The target is a COX assembly mitochondrial protein from Naegleria, or possibly one domain of it. The starting binder is a 120-residue nanobody (VHH) that the modelling cannot place on the target with confidence.

Target sequence: MQNQRERFKLNLDPAEIDALSPEELKQKVPNQADEALKLRLKKYGMKQCKVESKNFADCSKDKLLSIAVKCKDELQALTDCITIYLNEENMNKMRRAYLKGELVKKHNITDLRSELNRRLEERSKTTSTKENI

Starting nanobody: QVQLQESGGGLVQPGGSLRLSCAASGSPLFIAIDGWYRQAPGKQREQVATIISGVIENYADSVKGRFTISRDNAKNTVYLQMNSLKPEDTAVYYCNALYVGRNGSIGISWGQGTQVTVSS

Folding the sequences together gives this model.
Amino acid sequence: MQNQRERFKLNLDPAEIDALSPEELKQKVPNQADEALKLRLKKYGMKQCKVESKNFADCSKDKLLSIAVKCKDELQALTDCITIYLNEENMNKMRRAYLKGELVKKHNITDLRSELNRRLEERSKTTSTKENI
Amino acid sequence: QVQLQESGGGLVQPGGSLRLSCAASGSPLFIAIDGWYRQAPGKQREQVATIISGVIENYADSVKGRFTISRDNAKNTVYLQMNSLKPEDTAVYYCNALYVGRNGSIGISWGQGTQVTVSS
Repeated sequence: MQNQRERFKLNLDPAEIDALSPEELKQKVPNQADEALKLRLKKYGMKQCKVESKNFADCSKDKLLSIAVKCKDELQALTDCITIYLNEENMNKMRRAYLKGELVKKHNITDLRSELNRRLEERSKTTSTKENI
Repeated sequence: QVQLQESGGGLVQPGGSLRLSCAASGSPLFIAIDGWYRQAPGKQREQVATIISGVIENYADSVKGRFTISRDNAKNTVYLQMNSLKPEDTAVYYCNALYVGRNGSIGISWGQGTQVTVSS
């Protein structure tokens, strides 16, 4: 059986691909390929959030029904980290790379740690303002 | 909301094996913890195994070395491979998920349970 993913022909040049809307990207990426891209992004994001995952795991160990309350900060940190990587903007970057025939890592979503830190700083300022009153 | 559906329970002889499956639906942002719990007649529900973020596994002492939890992200399904089954493993097995929804909310879901009976 031939690998249909490797034989995908695209009649669009890179500039046309960059001009596609999010809806058009979803339409042009086959469902099987889109699911594979989701899995790659999820694997990448979980790898990038390894520290947050470990911190949450350490907190949640030996706890049963109270984890969401007792490990709230650890879960929030993990959620914040995951959200920076696993979002539709990053999926669309991967969809464009796929349609261009490029390795997804070349259009990588590197160094989102700086963006995560910026978002956490903004949350801290907002929370401190509200709570200090 | 995330809905959970168990399958794979049944009647098995001591020393046998079963594989339980827990399929999740509802499209959460991610599942933070998947778990398997069991409840024997007249006893409280107890934790059997958990897997945190699809990677970090924890087991009750009574099942270590015999049971394995795993996650298939493509199928959005969690498994419990149960080997070397003993009569004391007889129980209703429940899967459970702690998850984060697409809107950031935290939720907990339980499956309906699947019966495992280990008997001669």

All structures and binding outcomes here come from computational prediction, not from measurement. Residues are numbered sequentially along each chain, without an antibody numbering scheme. Mutations are always in the nanobody, and each variant is compared with its parent, the best design up to that point.

## Variant 1

Ile52Trp/Ser53Met/Leu98Tyr enlarges two CDR2 residues and one in CDR3, none of which has a reliable contact in the parent. Predicted binding is diminished. The variant also lacks a dependable pose, so contacts cannot explain the decline, and the mutations are discarded.

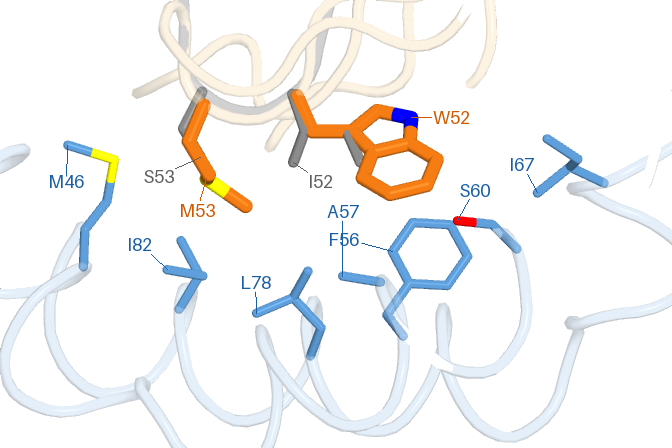
Ile52Trp/Ser53Met near target residues including Phe56, Ala57 and Leu78, with the parent laid onto the variant's pose (old side chains gray, new ones orange, target residues blue). These views use one predicted model apiece and draw its polar contacts as dashes; the description keeps to bonds found in a majority of the models.

## Variant 2

Ile52Phe alone replaces a branched aliphatic side chain, with no established partner, by an aromatic ring. The expected effect on affinity is detrimental. Placement remains uncertain, leaving no structural explanation, and the parent stays.

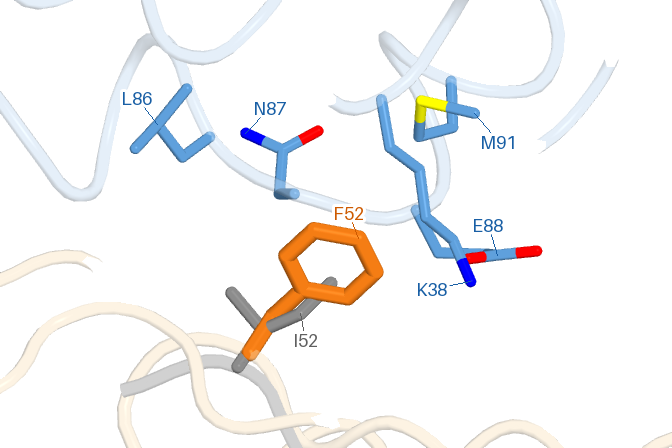
Ile52Phe with target Lys38, Leu86 and Met91, the parent laid onto the variant's pose.

## Variant 3

Leu98Tyr/Ile106Phe puts aromatic rings at two CDR3 positions whose contacts are likewise undefined. This variant probably binds more loosely than the parent in the model. Again no trustworthy pose emerges to account for the result, and neither mutation is kept.

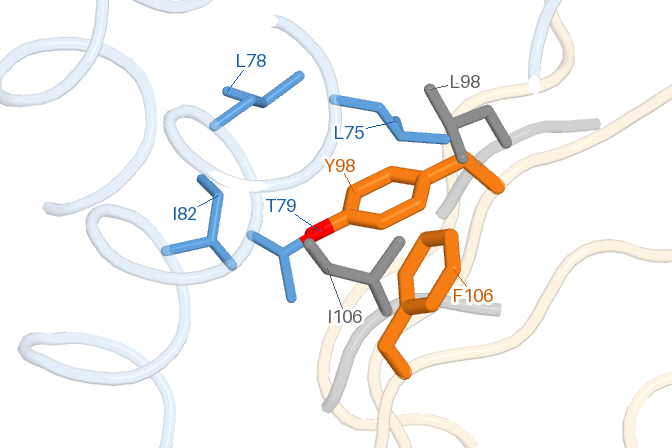
Leu98Tyr/Ile106Phe with target Leu75, Leu78, Thr79 and Ile82, the parent laid onto the variant's pose.

## Variant 4

Gly54Tyr adds a large side chain to CDR2 where the parent has none and shows no reliable contact. Binding is predicted to be enhanced. The nanobody now takes a defined position, with Tyr54 resting against target Met46. Aromatic rings pair well with methionine's flexible, sulfur-containing side chain, and this contact may help settle the pose. The variant becomes the parent.

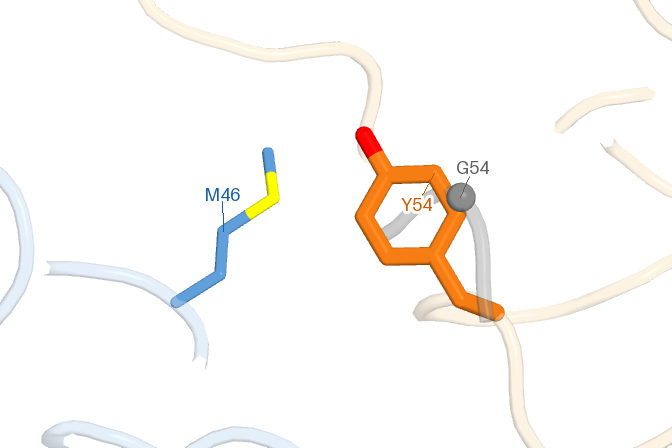
Gly54Tyr beside target Met46.

## Variant 5

Ala32Phe/Asn58Arg/Gly104Arg alters all three CDRs. Ala32 touches target Phe56, while Asn58 and Gly104 have no consistent partner. The computed effect on affinity is beneficial, and all three mutations carry forward.

The pose shifts, and Phe32 lies against target Phe56, Leu75 and Leu78, a hydrophobic patch formed by helical residues. Arg58 hydrogen-bonds to target Ser60 and the Ala57 backbone and leans on Lys61, while Arg104 meets target Thr83. Arginine offers both hydrogen-bond donors and a long stem for packing, which plausibly suits these more polar spots. Nanobody Phe30 also gains target Met46, and Leu98 gains target Leu75. This variant cannot show which mutation is responsible.

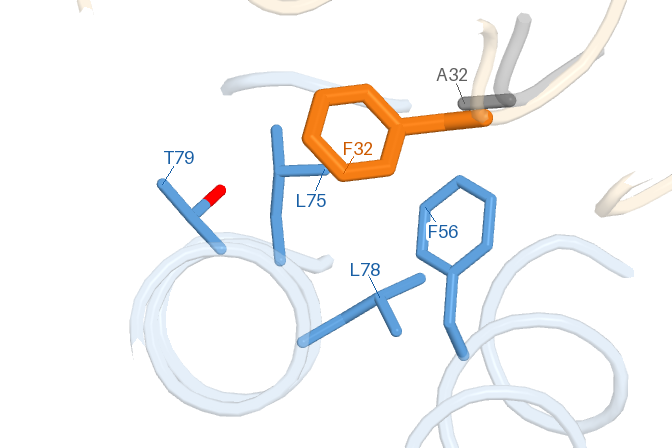
Ala32Phe with target Phe56, Leu75, Leu78 and Thr79.

## Variant 6

Phe32Ile/Ile56Val/Leu98Phe exchanges one hydrophobic residue for another at each site. In the parent, Phe32 covers target Phe56, Leu75 and Leu78, Ile56 grazes target Ala57, and Leu98 touches target Phe56 and Leu75. The variant is predicted to bind much more loosely and is dropped.

Val56 sits against target Ala57, but Ile32 no longer reaches target Leu78, Phe98 has no stable contact, and Arg58 loses its hydrogen bond to target Ser60. Shape probably matters here as well as hydrophobicity, although the mutations cannot be judged separately.

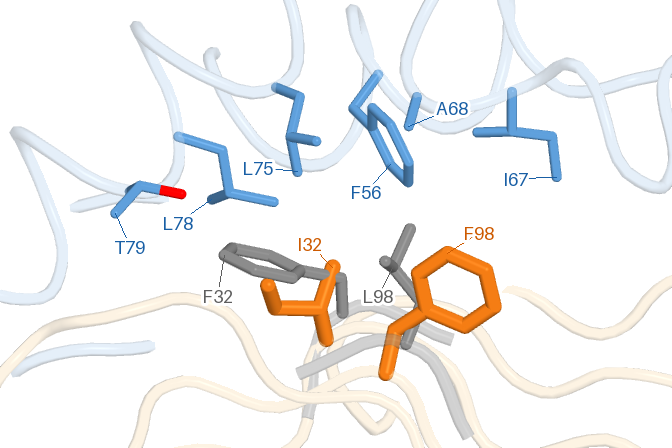
Phe32Ile/Leu98Phe with target residues including Phe56, Ile67, Leu75 and Leu78.

## Variant 7

Leu29Phe/Tyr54Arg changes CDR1 Leu29, which touches target Leu86, and Tyr54, which lies against target Lys42 and Met46. Modelled binding is greatly diminished, so the parent stays.

The nanobody adopts a different pose, with Phe29 on target Ile67 and Arg54 contacting target Gln76 and forming a salt bridge with Asp80. The new ion pair evidently does not compensate for the original arrangement. A positive charge may be unwelcome near target Lys42, but the larger residue at 29 could equally be responsible.

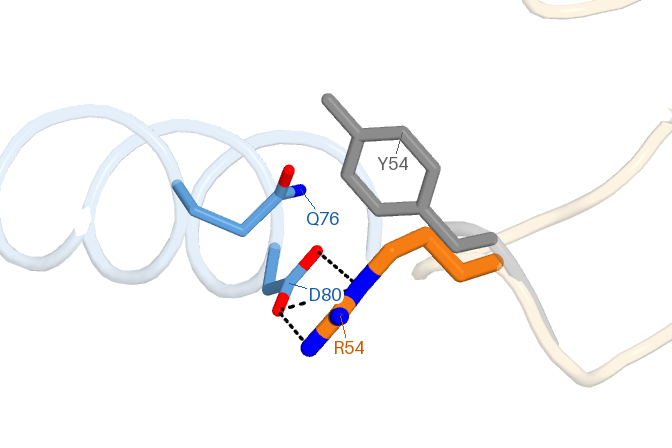
Tyr54Arg with target Gln76 and Asp80, the parent laid onto the variant's pose.

## Variant 8

Ile52Ser puts a small polar residue in place of one that rests on target Phe56 and Ala57. The predicted effect on affinity is strongly detrimental, and Ile52 is retained. The nanobody can no longer be placed reliably. Because this is a single mutation, it points directly to position 52, where serine probably cannot cover the nonpolar surface that isoleucine buries.

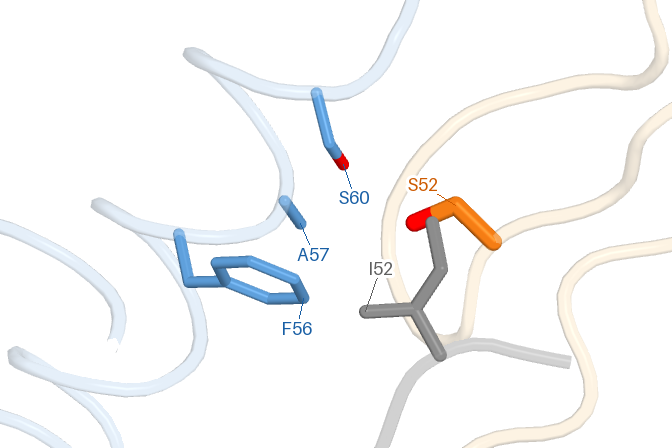
Ile52Ser with target Phe56, Ala57 and Ser60.

## Variant 9

Ile52Leu/Arg104Glu swaps the residue on target Phe56 and Ala57 for its isomer and reverses the charge of the one on target Thr83. The model suggests far looser binding than the parent's, and both are discarded. No dependable pose remains. Leucine's different branching may fit poorly, or glutamate may be a poor substitute for the longer, positive arginine; the two explanations are not separable.

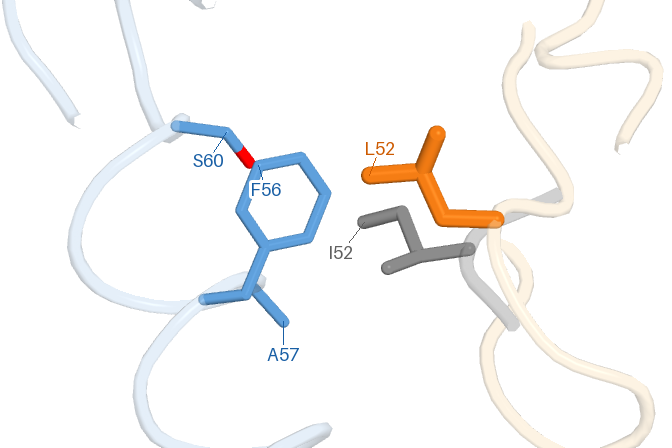
Ile52Leu with target Phe56, Ala57 and Ser60, the variant laid onto the parent's pose.

## Variant 10

Phe32Ala/Tyr54Gly restores two starting residues, removing the ring on target Phe56, Leu75 and Leu78 and the ring on target Lys42 and Met46. Predicted binding is essentially unaffected, and the parent stays.

Ala32 keeps only target Phe56, and Gly54 has no lasting contact. Nanobody Leu98 loses target Leu75 and framework Trp110 loses target Leu65, but Phe30 picks up target Leu78 and Thr79, and Ile33 gains target Ile67. These neighbors appear to compensate. Since this variant differs from the start only by Arg58 and Arg104, one or both arginines probably sustain the interface.

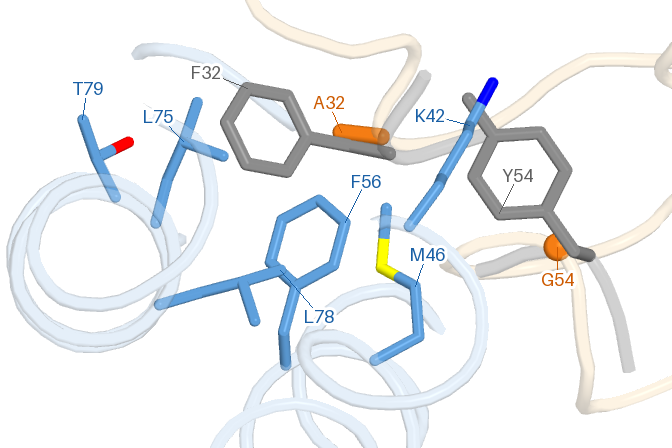
Phe32Ala/Tyr54Gly with target residues including Lys42, Met46, Phe56 and Leu75.

## Variant 11

Phe30Met/Phe32Val removes two CDR1 rings, one on target Met46 and Ile82, the other on target Phe56, Leu75 and Leu78. The expected effect on affinity is detrimental, and the pair is not kept.

Met30 keeps both partners, whereas Val32 loses target Leu78. Nanobody Ile56 and Arg58 gain packing against target Ala57, and Val100 against target Thr79. Given that alanine is tolerated at 32 in variant 10, a smaller side chain there is an unlikely explanation by itself. Methionine may compensate less well than Phe30, or the β-branched valine may fit awkwardly.

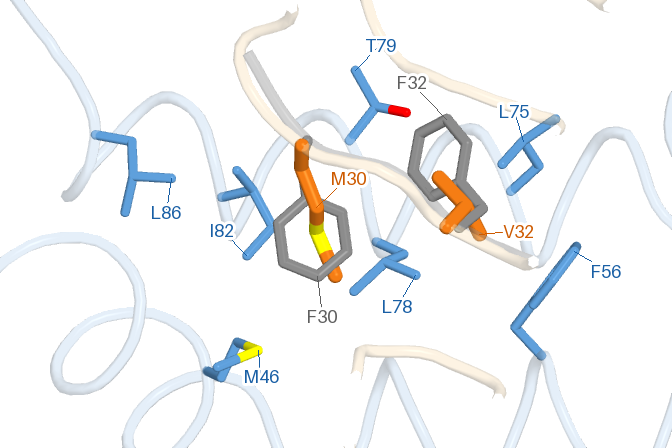
Phe30Met/Phe32Val with target residues including Met46, Phe56, Leu78 and Ile82.

## Variant 12

Ser53Val/Gly101Leu makes two positions more hydrophobic. Nanobody Ser53 only brushes target Met46, Ser53 and Leu78, and CDR3 Gly101 has no consistent contact. The variant is predicted to bind more tightly and becomes the parent.

Val53 now sits against target Ser53, while Leu101 still has no regular partner. Valine may fill a small gap, but leucine could act indirectly by restricting the loop, so neither earns sole credit.

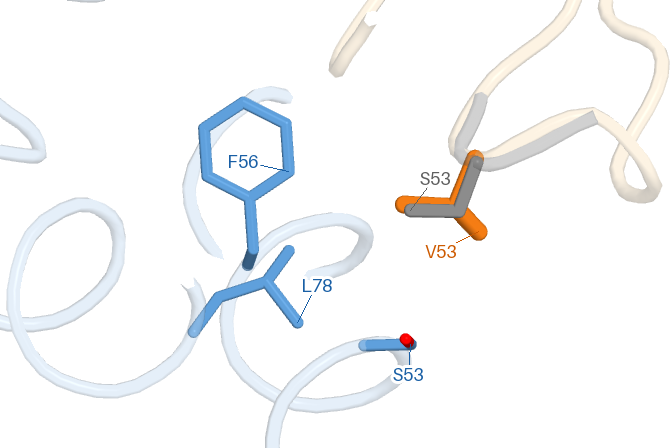
Nanobody Ser53Val with target Ser53, Phe56 and Leu78.

## Variant 13

Leu29Arg/Phe32Tyr/Ile52Ser adds polar groups at three nonpolar contacts: Leu29 with target Leu86, Phe32 with target Phe56, Leu75 and Leu78, and Ile52 with target Phe56 and Ala57. Computed binding is sharply diminished, and the parent stays. The pose becomes indeterminate. Ile52Ser has the same effect alone in variant 8, so little can be inferred about the other two mutations.

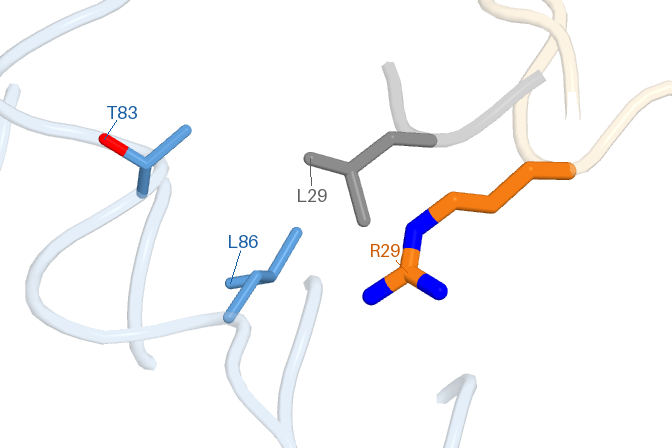
Leu29Arg with target Thr83 and Leu86, the variant laid onto the parent's pose.

## Variant 14

Phe32Ala alone removes the ring that contacts target Phe56, Leu75 and Leu78. No appreciable effect on affinity is expected, and the parent is retained.

Ala32 touches only target Phe56, and Leu98 loses target Leu75. However, nanobody Phe30 gains target Leu75 and Thr79, and Val100 also reaches target Leu75. As in variant 10, nearby side chains seem able to take over the patch.

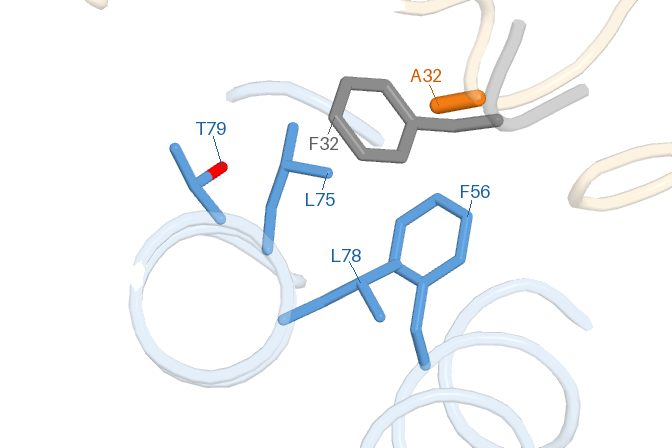
Phe32Ala with target Phe56, Leu75, Leu78 and Thr79.

## Variant 15

Tyr54Gln replaces the ring against target Lys42 and Met46 with a neutral amide. In the model, binding is probably indistinguishable from the parent's, and Tyr54 stays. Gln54 hydrogen-bonds to target Lys42, and Phe32 gains target Thr79. The polar contact plausibly offsets the lost packing, although the glycine in variant 10 suggests that this position matters little once the arginines are present.

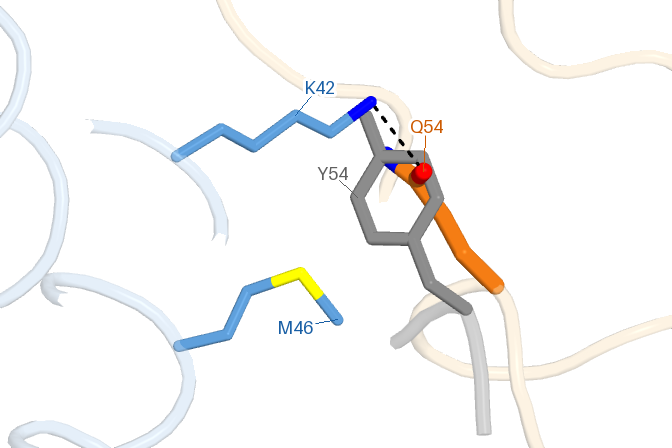
Tyr54Gln with target Lys42 and Met46.

## Final design

The best design is variant 12, carrying Ala32Phe/Ser53Val/Gly54Tyr/Asn58Arg/Gly101Leu/Gly104Arg. It is predicted to bind far better than the start, with a moderately confident interface.

Final sequence: QVQLQESGGGLVQPGGSLRLSCAASGSPLFIFIDGWYRQAPGKQREQVATIIVYVIERYADSVKGRFTISRDNAKNTVYLQMNSLKPEDTAVYYCNALYVLRNRSIGISWGQGTQVTVSS

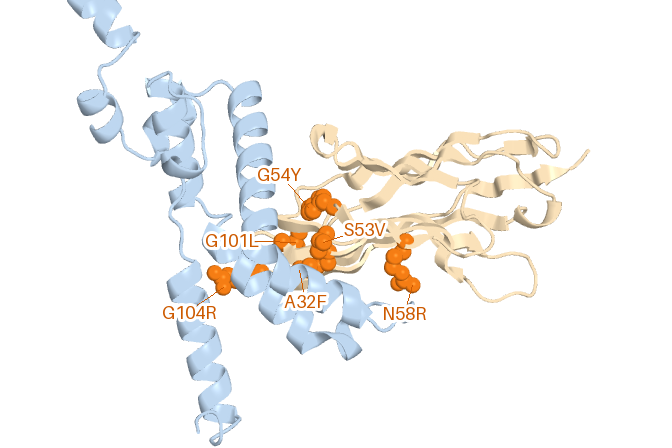
The final complex, with the target pale blue, the nanobody pale orange and side chains that differ from the start as orange spheres.

## What the predictions favor

The predictions favor broad nonpolar coverage of a mostly helical target surface. Nanobody Ile52, on target Phe56 and Ala57, is the clearest requirement. Around it, Phe30 covers target Met46 and Ile82, Ile33 meets target Phe56 and Ile67, and Leu98 and Ile106 meet target Leu75. Leu29 and Trp110 extend the contact to target Leu86 and Leu65, respectively.

Arg58 and Arg104, against target Lys61 and Thr83, are favored as a pair, as are Val53 and Leu101. Position 32 accepts phenylalanine or alanine. At 54, tyrosine helps establish the pose, but glutamine or glycine is later tolerated.

The main thing to avoid is a small polar residue at 52; no replacement tried there appears in an improved variant. Aromatics at 98, β-branched residues at 32, methionine at 30, phenylalanine or arginine at 29, arginine at 54 and glutamate at 104 occur only in variants predicted to bind more weakly, though always alongside other mutations. Nanobody Arg102 remains close to the like-charged target Lys38, a possible repulsion that no variant tests.